Designing a minibinder against a DUF7793 domain-containing protein

A proline sits in a helix of our target, offering a rigid, nonpolar ring among tyrosine, threonine and leucine neighbours, with lysines and arginines elsewhere in the site. The target is a DUF7793 domain-containing protein from Allomuricauda.

Here is its sequence: MKKHVENDMASMWLENEILFFSWKKEVDLDLSIAQRIVGDRLQLQQGKDYPVLCNLNGLRSVEKDAWCYLVGEGSELIKAIALVYSTPLEYALSQYFKKRMSSIPTQVFGEQSEAKEFLLHSN

And here is the 80-residue minibinder at the start: NPLMRLLSGSQQRTIRAQAREQSRLVGRFFAQAARNILEDDSLGEDEKAAALEELEADARPVAIFFPAWDTRKILQALAQ

Predicted structure:
């Protein structure tokens, strides 16, 4: 059964054993927003690990405290991460995140189909 | 980008505006990352220098990405 959580900023859902995330608008990501999103993700996961496909479209900036949180505590129950960029800024943000996320397999893609293939084949 | 001349004036203005905004946002990101390093009192001088050198290296692939992104935007506009 497909589960979905949505608010005015973001949408996340489970499909084919992958957790998908996308922004619905342009966001300057601070610690408070990051904590809310991670809380919603953990509630959606109901204690089970998932690979995550994170579409970065809409992300405009990430505060220092939000970076620290997302790389550490905020990565709970993630098996692998595929980051999808559409712009040079999103590419820079994704590479910055990938470099700092040492505990979870993380890859960066310019297209969502490639990101899905990575997550499906990474067992 | 030679592909630009294949677009209408309106399309060209839109793509140039998007490129300028992206350059501004990327610059702001790296400037803030540099400030975060310089303001980090837990880092000694050698650690700050090493972190800034790494940050400069991180910026190089982004600069290379811009021409490919411009080309993709132009091709998308032509496909409409």
């Amino acid at each position: 059964m497909k589960k979905h959580v949505e608010n005015d900023m973001a949408s996340m859902w489970l499909e084919n054993e992958i957790l998908f995330f996308s922004w619905k608008k342009e966001v300057d990501l601070d610690l408070s927003i990051a904590q809310r999103i991670v809380g919603d993700r953990l509630q959606l996961q109901q204690g089970k690990d998932y690979p995550v496909l994170c579409n970065l479209n809409g992300l405009r900036s990430v505060e220092k405290d939000a970076w620290c949180y997302l790389v550490g505590e905020g990565s709970e129950l993630i098996k692998a991460i595929a980051l999808v960029y559409s712009t040079p800024l999103e590419y820079a943000l994704s590479q910055y995140f990938k470099k700092r996320m040492s505990s979870i397999p993380t890859q960066v893609f310019g297209e969502q189909s490639e990101a899905k293939e990575f997550l499906l084949h990474s067992n | 980008n030679p592909l630009m001349r294949l677009l209408s004036g309106s399309q060209q203005r839109t793509i140039r505006a998007q490129a300028r905004e992206q350059s501004r946002l990327v610059g702001r990101f790296f400037a803030q990352a540099a400030r975060n390093i310089l303001e980090d009192d837990s880092l000694g001088e050698d650690e700050k220098a090493a972190a800034l050198e790494e940050l400069e290296a991180d910026a190089r692939p982004v600069a290379i990405f811009f021409p490919a992104w411009d080309t993709r935007k132009i091709l998308q506009a032509l496909a409409q």

Nobody measured binding in this work, and every structure and effect came from computational prediction.

The binder met that proline, target Pro88, with Gln22 and Val26 from its second helix and Phe65, Phe66 and Trp69 from its third. Further along, binder Phe29 lay against target Ala92, Leu93 and Tyr96, while binder Glu54 and Asp58 formed salt bridges with target Lys99. Each new design was made by mutating the best binder so far, which I'll call the reference, and was compared with it.

The first design changed Ala68 to Lys, and the predicted effect was positive. Neither residue, on the third helix, kept up any contact with the target, so the contacts did not explain the gain. Lys68 became part of the reference.

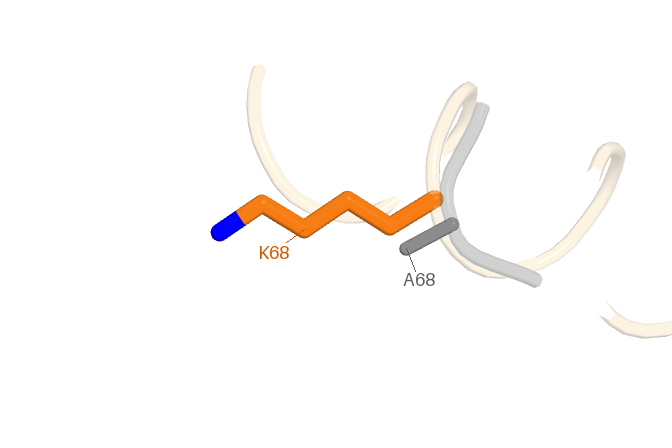
Ala68 to Lys, with the old side chain gray and the new one orange; target residues, blue in close-ups, are too distant to appear here. In every panel, a dashed line is a polar contact in that particular model; the text counts only contacts that most of the models share.

Pro61 to Glu together with Phe65 to Ala was predicted to be deleterious. The Phe65 ring had rested against target Tyr85, Pro88 and Tyr91, whereas alanine reached only Tyr91. Glu61 merely grazed that tyrosine, where proline had packed, and binder Glu54 stopped packing against target Lys99. Lost packing was a plausible cause, but the two mutations could not be separated, and the reference stayed.

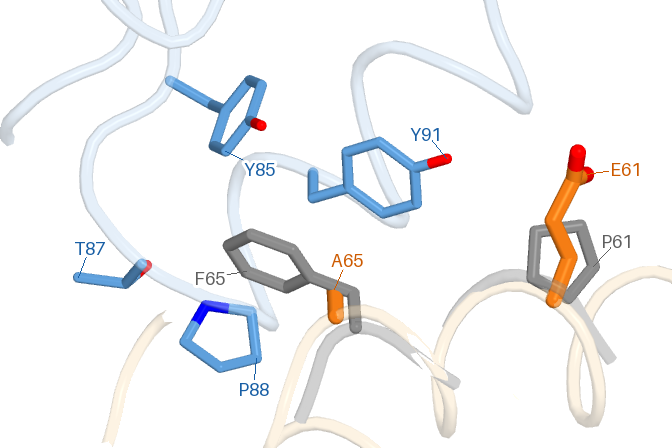
Phe65 to Ala and Pro61 to Glu, with target Tyr85, Thr87, Pro88 and Tyr91.

For Gln22 to Ala, the predicted effect was strongly negative. The glutamine had packed against target Thr87 and Pro88 and hydrogen bonded to Thr87 and the Leu89 backbone. With alanine, the binder could no longer be placed with confidence, suggesting that the glutamine helped fix its position. The mutation was dropped.

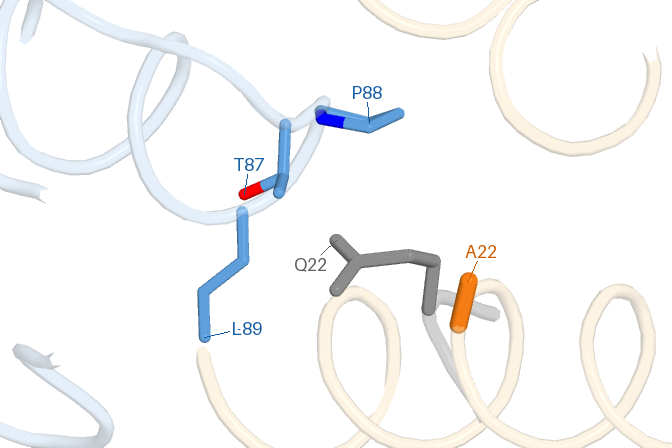
Gln22 to Ala, with target Thr87, Pro88 and Leu89.

Glu54 to Asp combined with Pro61 to Glu was predicted to be beneficial. The shorter acid at 54 kept the packing and salt bridge with target Lys99 and also paired with target Arg100, a sensible match for a basic patch. Glu61 again only brushed target Tyr91. This comparison could not divide the credit, and both mutations entered the reference.

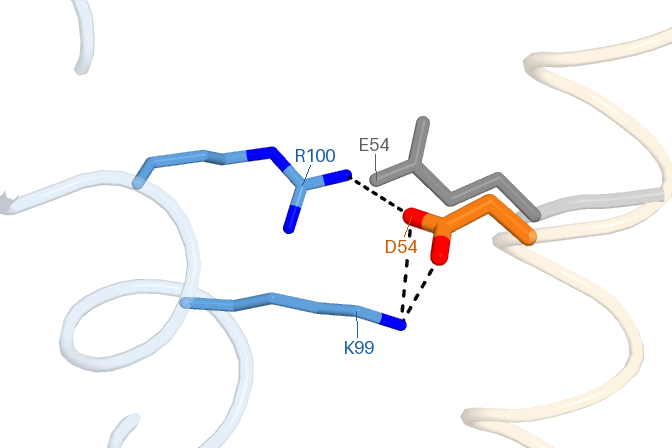
Glu54 to Asp, with target Lys99 and Arg100.

Changing Glu61 back to Pro had a negative predicted effect. Here both residues made only glancing contact with target Tyr91. The reversal showed that glutamate mattered in its own right, though the contacts did not say why. One possibility is that it suited the third helix better, since proline lacks the backbone amide hydrogen that helices use for bonding. Glu61 stayed.

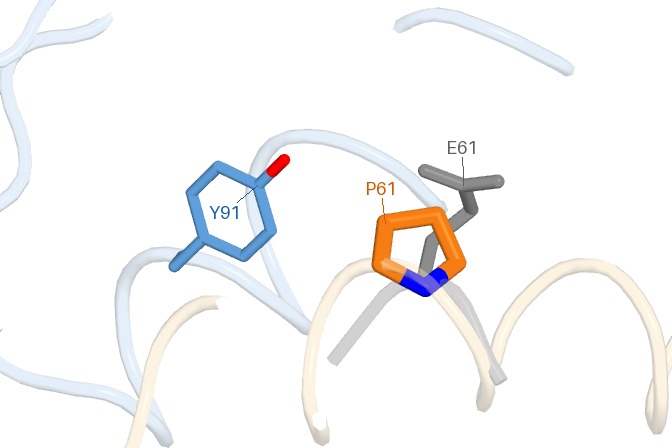
Glu61 to Pro, beside target Tyr91.

The next design carried Gln22 to Leu and Phe66 to Leu, and it was predicted to be deleterious. Leu22 lay against target Pro88 and Leu89 but could not make the glutamine's hydrogen bonds. Leu66 still touched target Pro88, while binder Val26 lost it. New packing by binder Leu25, Glu61 and Phe65 evidently did not compensate. The missing hydrogen bonds were a likely cost, although position 66 may have contributed, and neither mutation was kept.

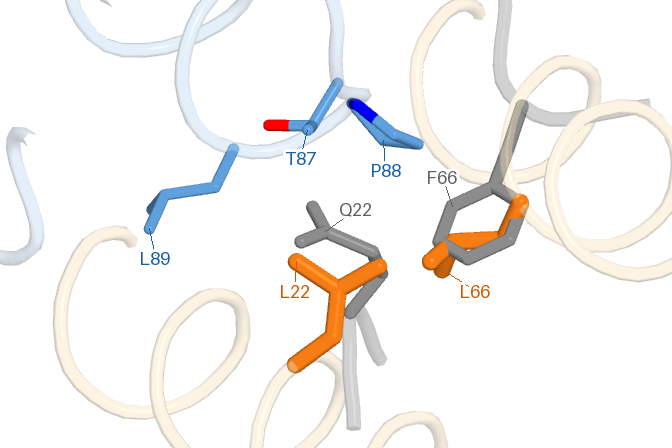
Gln22 to Leu and Phe66 to Leu, with target Thr87, Pro88 and Leu89.

Phe65 to Asn, on its own, gave a negative predicted effect. Asparagine held on to target Tyr91 but lost Tyr85 and Pro88. Binder Glu61 gained packing and a hydrogen bond with target Tyr91, apparently a poor exchange for a broad ring lying across nonpolar surface. The reference kept its phenylalanine.

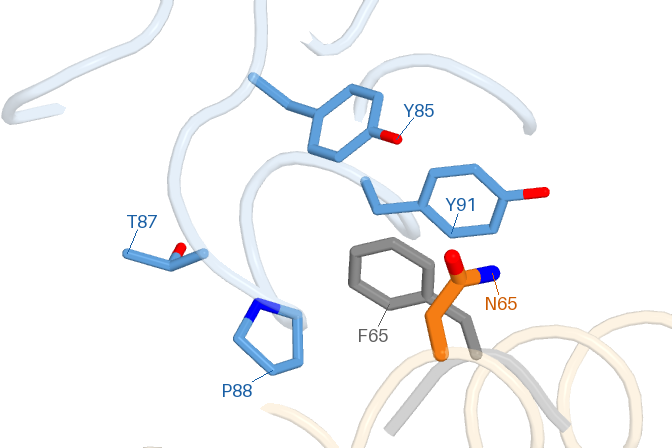
Phe65 to Asn, with target Tyr85, Thr87, Pro88 and Tyr91.

Arg28 to Asn with Phe65 to Ala was predicted to be strongly deleterious. Replacing Arg28, on the second helix, removed a positive charge near target Arg60, which might be expected to ease repulsion. Alanine at 65, however, again gave up target Tyr85 and Pro88. That loss fitted the earlier designs, though the size of the drop could not be assigned to it alone. Both mutations were discarded.

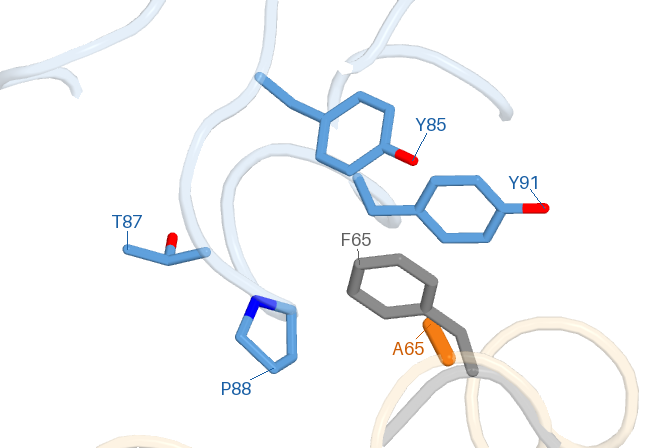
Phe65 to Ala, with target Tyr85, Thr87, Pro88 and Tyr91.

Arg24 to Gln was predicted to be neutral. This second-helix arginine also sat near target Arg60, and glutamine made no lasting contact. The like charges seemed to cost little, perhaps because water screened them, and the reference was unchanged.

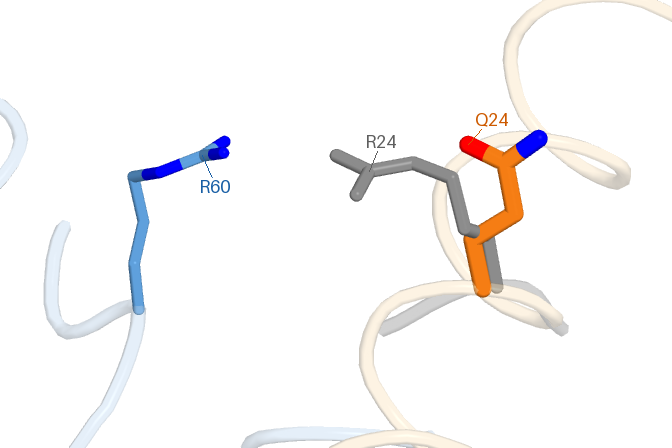
Arg24 to Gln, near target Arg60.

When Arg28 to Ile came with Phe65 to Gly, the predicted effect was negative. The like charge near target Arg60 went away, but glycine, with no side chain, kept none of the ring's contacts and may also have loosened the helix. Binder Glu61 picked up a hydrogen bond and packing with target Tyr91, while binder Asn36 lost target Lys64. The pair was set aside.

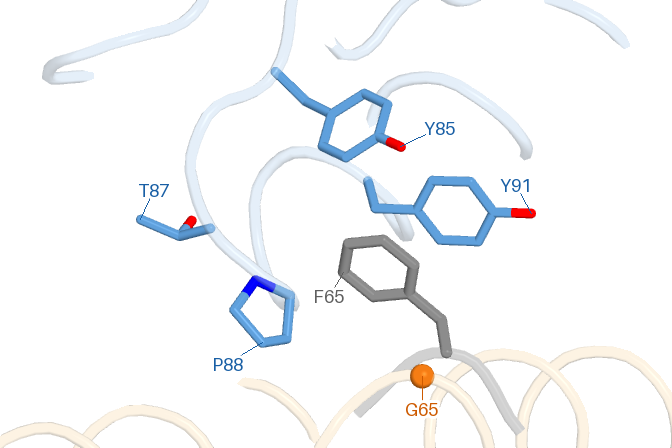
Phe65 to Gly, with target Tyr85, Thr87, Pro88 and Tyr91.

Ala50 to Glu had a neutral predicted effect. Neither side chain at this third-helix position engaged the target, so the added acid had no steady partner there. Alanine remained.

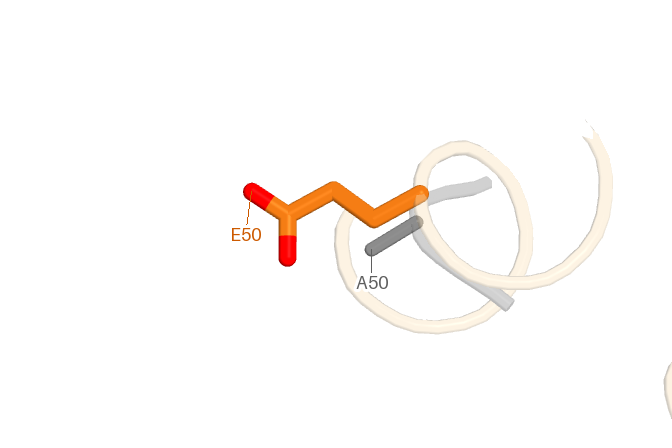
Ala50 to Glu, with no target residue near enough to show.

Asp58 to Pro plus Phe65 to Asn was predicted to be deleterious. Proline packed against target Gln95, Tyr96 and Lys99, but it gave up the Lys99 salt bridge and risked distorting the third helix. Asn65 hydrogen bonded to target Tyr91 while losing Tyr85 and Pro88. Since Asn65 had been unfavorable by itself, the proline's share was uncertain. Neither was carried forward.

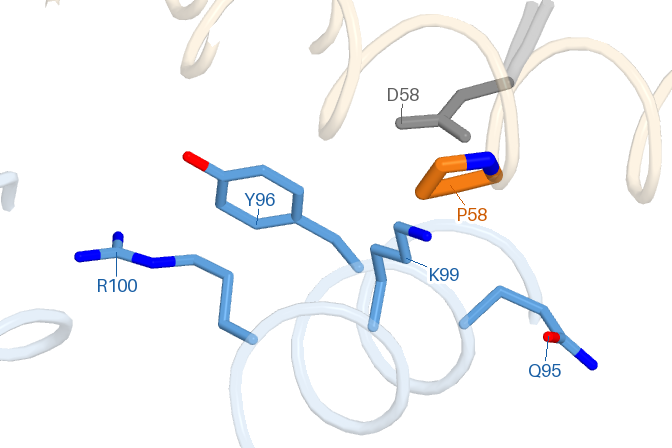
Asp58 to Pro, with target Gln95, Tyr96, Lys99 and Arg100.

With Phe65 to Tyr, the prediction was neutral. Tyrosine covered target Tyr85, Pro88 and Tyr91 just as phenylalanine had. This supported the idea that the aromatic ring was what counted, with the hydroxyl adding no evident advantage. Phe65 stayed in the reference.

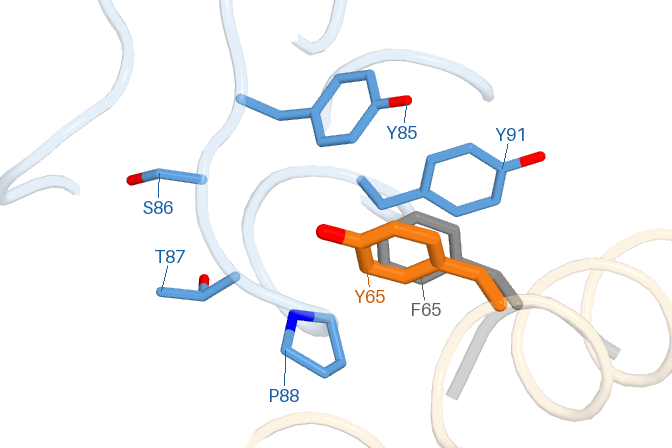
Phe65 to Tyr, with target Tyr85, Ser86, Thr87, Pro88 and Tyr91.

The predicted effect of Val26 to Asp was strongly negative. Valine had nestled against target Pro88 and Leu89. Aspartate still touched the proline and hydrogen bonded to the leucine's backbone, but binder Gln22 lost its hydrogen bond to target Thr87. Drawing a charge out of water into this nonpolar spot, and disturbing the glutamine, probably cost more than the new bond repaid. Valine was retained.

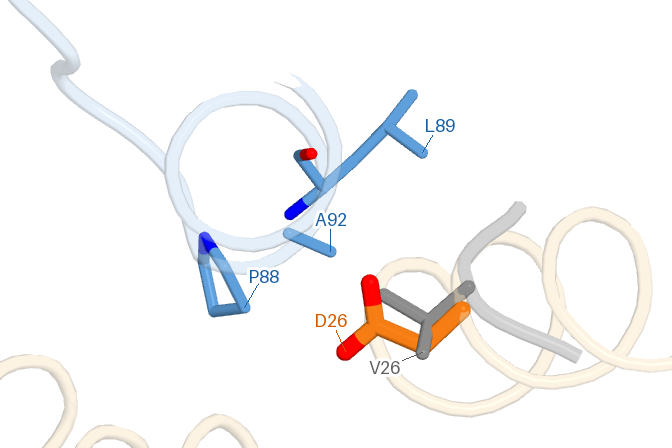
Val26 to Asp, with target Pro88, Leu89 and Ala92.

Leu25 to Ala alongside Asp58 to Tyr was predicted to be deleterious. Ala25, on the second helix, still reached target Leu89. Tyr58 lay against target Gln95 and Tyr96 and hydrogen bonded to the latter's backbone, but neither it nor binder Asp54 now formed a salt bridge with target Lys99. Binder Phe30 also lost target Ala92. The missing charge pairs may have mattered, as may the smaller side chain at 25, and the reference stood.

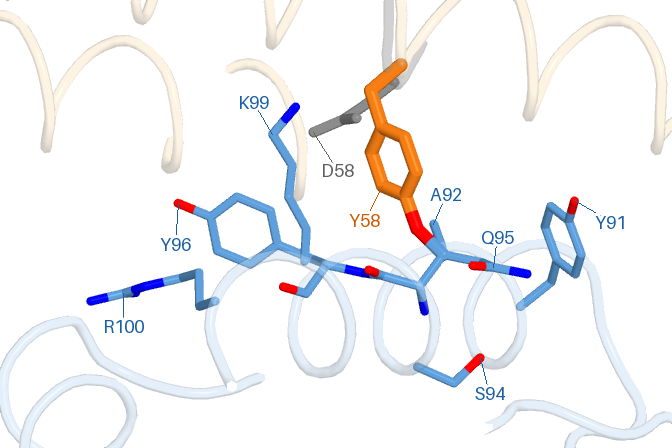
Asp58 to Tyr, with target residues including Gln95, Tyr96, Lys99 and Arg100.

Arg72 to Lys came out neutral in the prediction. Both residues, on the third helix, carried a positive charge and only skimmed target Glu111, so little changed at the interface. The arginine was kept.

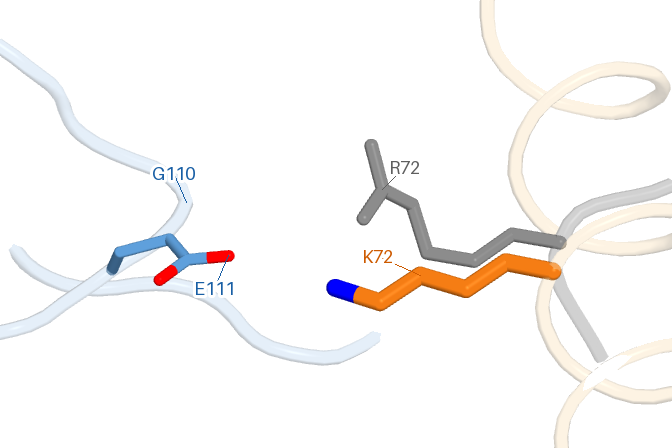
Arg72 to Lys, near target Gly110 and Glu111.

For Glu61 to Ile, the predicted effect was negative. Isoleucine packed against target Tyr91, which glutamate had hardly reached, so closer contact did not mean a better design. Glutamate had now outperformed both proline and isoleucine, perhaps because it is polar and more comfortable in a helix than either. It remained in place.

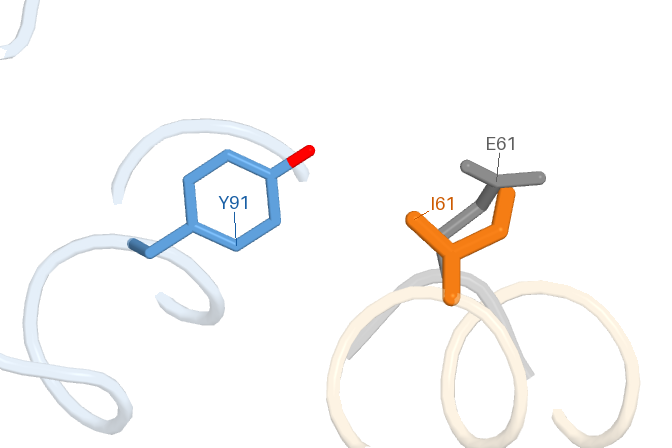
Glu61 to Ile, beside target Tyr91.

Ala31 to Ser was predicted to be neutral. This second-helix position had no persistent contact with the target before or after the hydroxyl was added, and the mutation was not adopted.

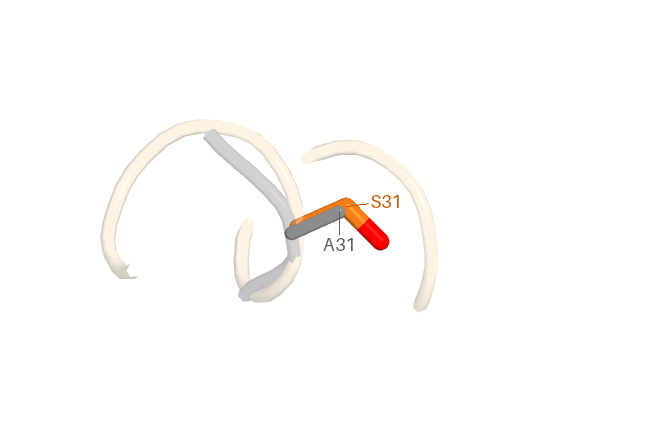
Ala31 to Ser, with no target residue near enough to show.

Phe65 to Leu together with Trp69 to Tyr had a strongly negative predicted effect. Leucine, although nonpolar, reached only target Tyr91. Trp69 had covered target Thr87 and Pro88 and hydrogen bonded to the Ser86 backbone, and tyrosine preserved none of this. Binder Phe66 gained contact with target Tyr91, but shrinking both large side chains probably left too little around target Pro88. Their separate costs were unknown, and neither mutation was kept.

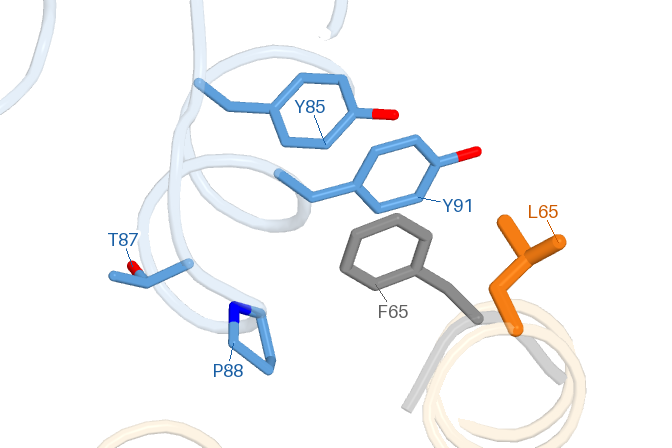
Phe65 to Leu, with target Tyr85, Thr87, Pro88 and Tyr91.

The best design overall was therefore the fourth, carrying Glu54 to Asp, Pro61 to Glu and Ala68 to Lys. It was predicted to be far better than the start, and its interface was modelled with confidence.

Here is its sequence: NPLMRLLSGSQQRTIRAQAREQSRLVGRFFAQAARNILEDDSLGEDEKAAALEDLEADAREVAIFFPKWDTRKILQALAQ

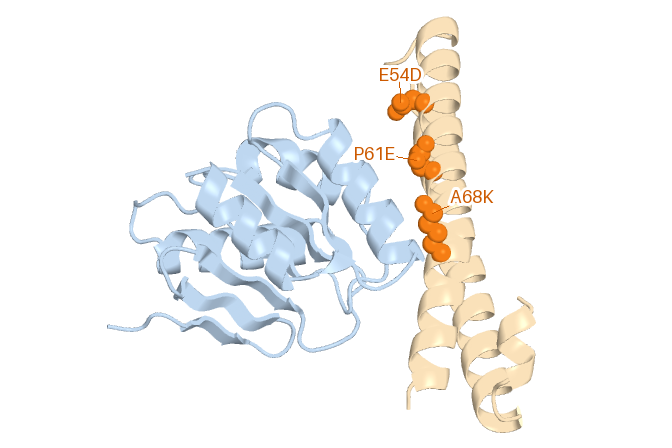
The final complex, with the target pale blue, the binder pale orange and the mutated side chains Asp54, Glu61 and Lys68 as orange spheres.

So what did this target want from a binder? The predictions favored close packing around target Pro88, supported by hydrogen bonds. On the binder, that meant a glutamine at 22 to bond with target Thr87 and the Leu89 backbone, a nonpolar residue such as valine at 26, and an aromatic ring, phenylalanine or tyrosine, at 65. Binder Phe66 and Trp69 completed that cluster, though neither was tested alone. The best design also set acids at 54 and 58 against the target's Lys99 and Arg100 patch, and the predictions preferred binder Glu61 and Lys68 despite their having little or no target contact.

The predictions argued against removing the amide at 22, putting an acid at 26, losing the ring at 65, or using proline or isoleucine at 61. Designs that traded the salt bridge at 58 for packing also fared worse, although each carried another mutation. Added contacts alone were a poor guide, since several designs gained them and still fell behind the reference.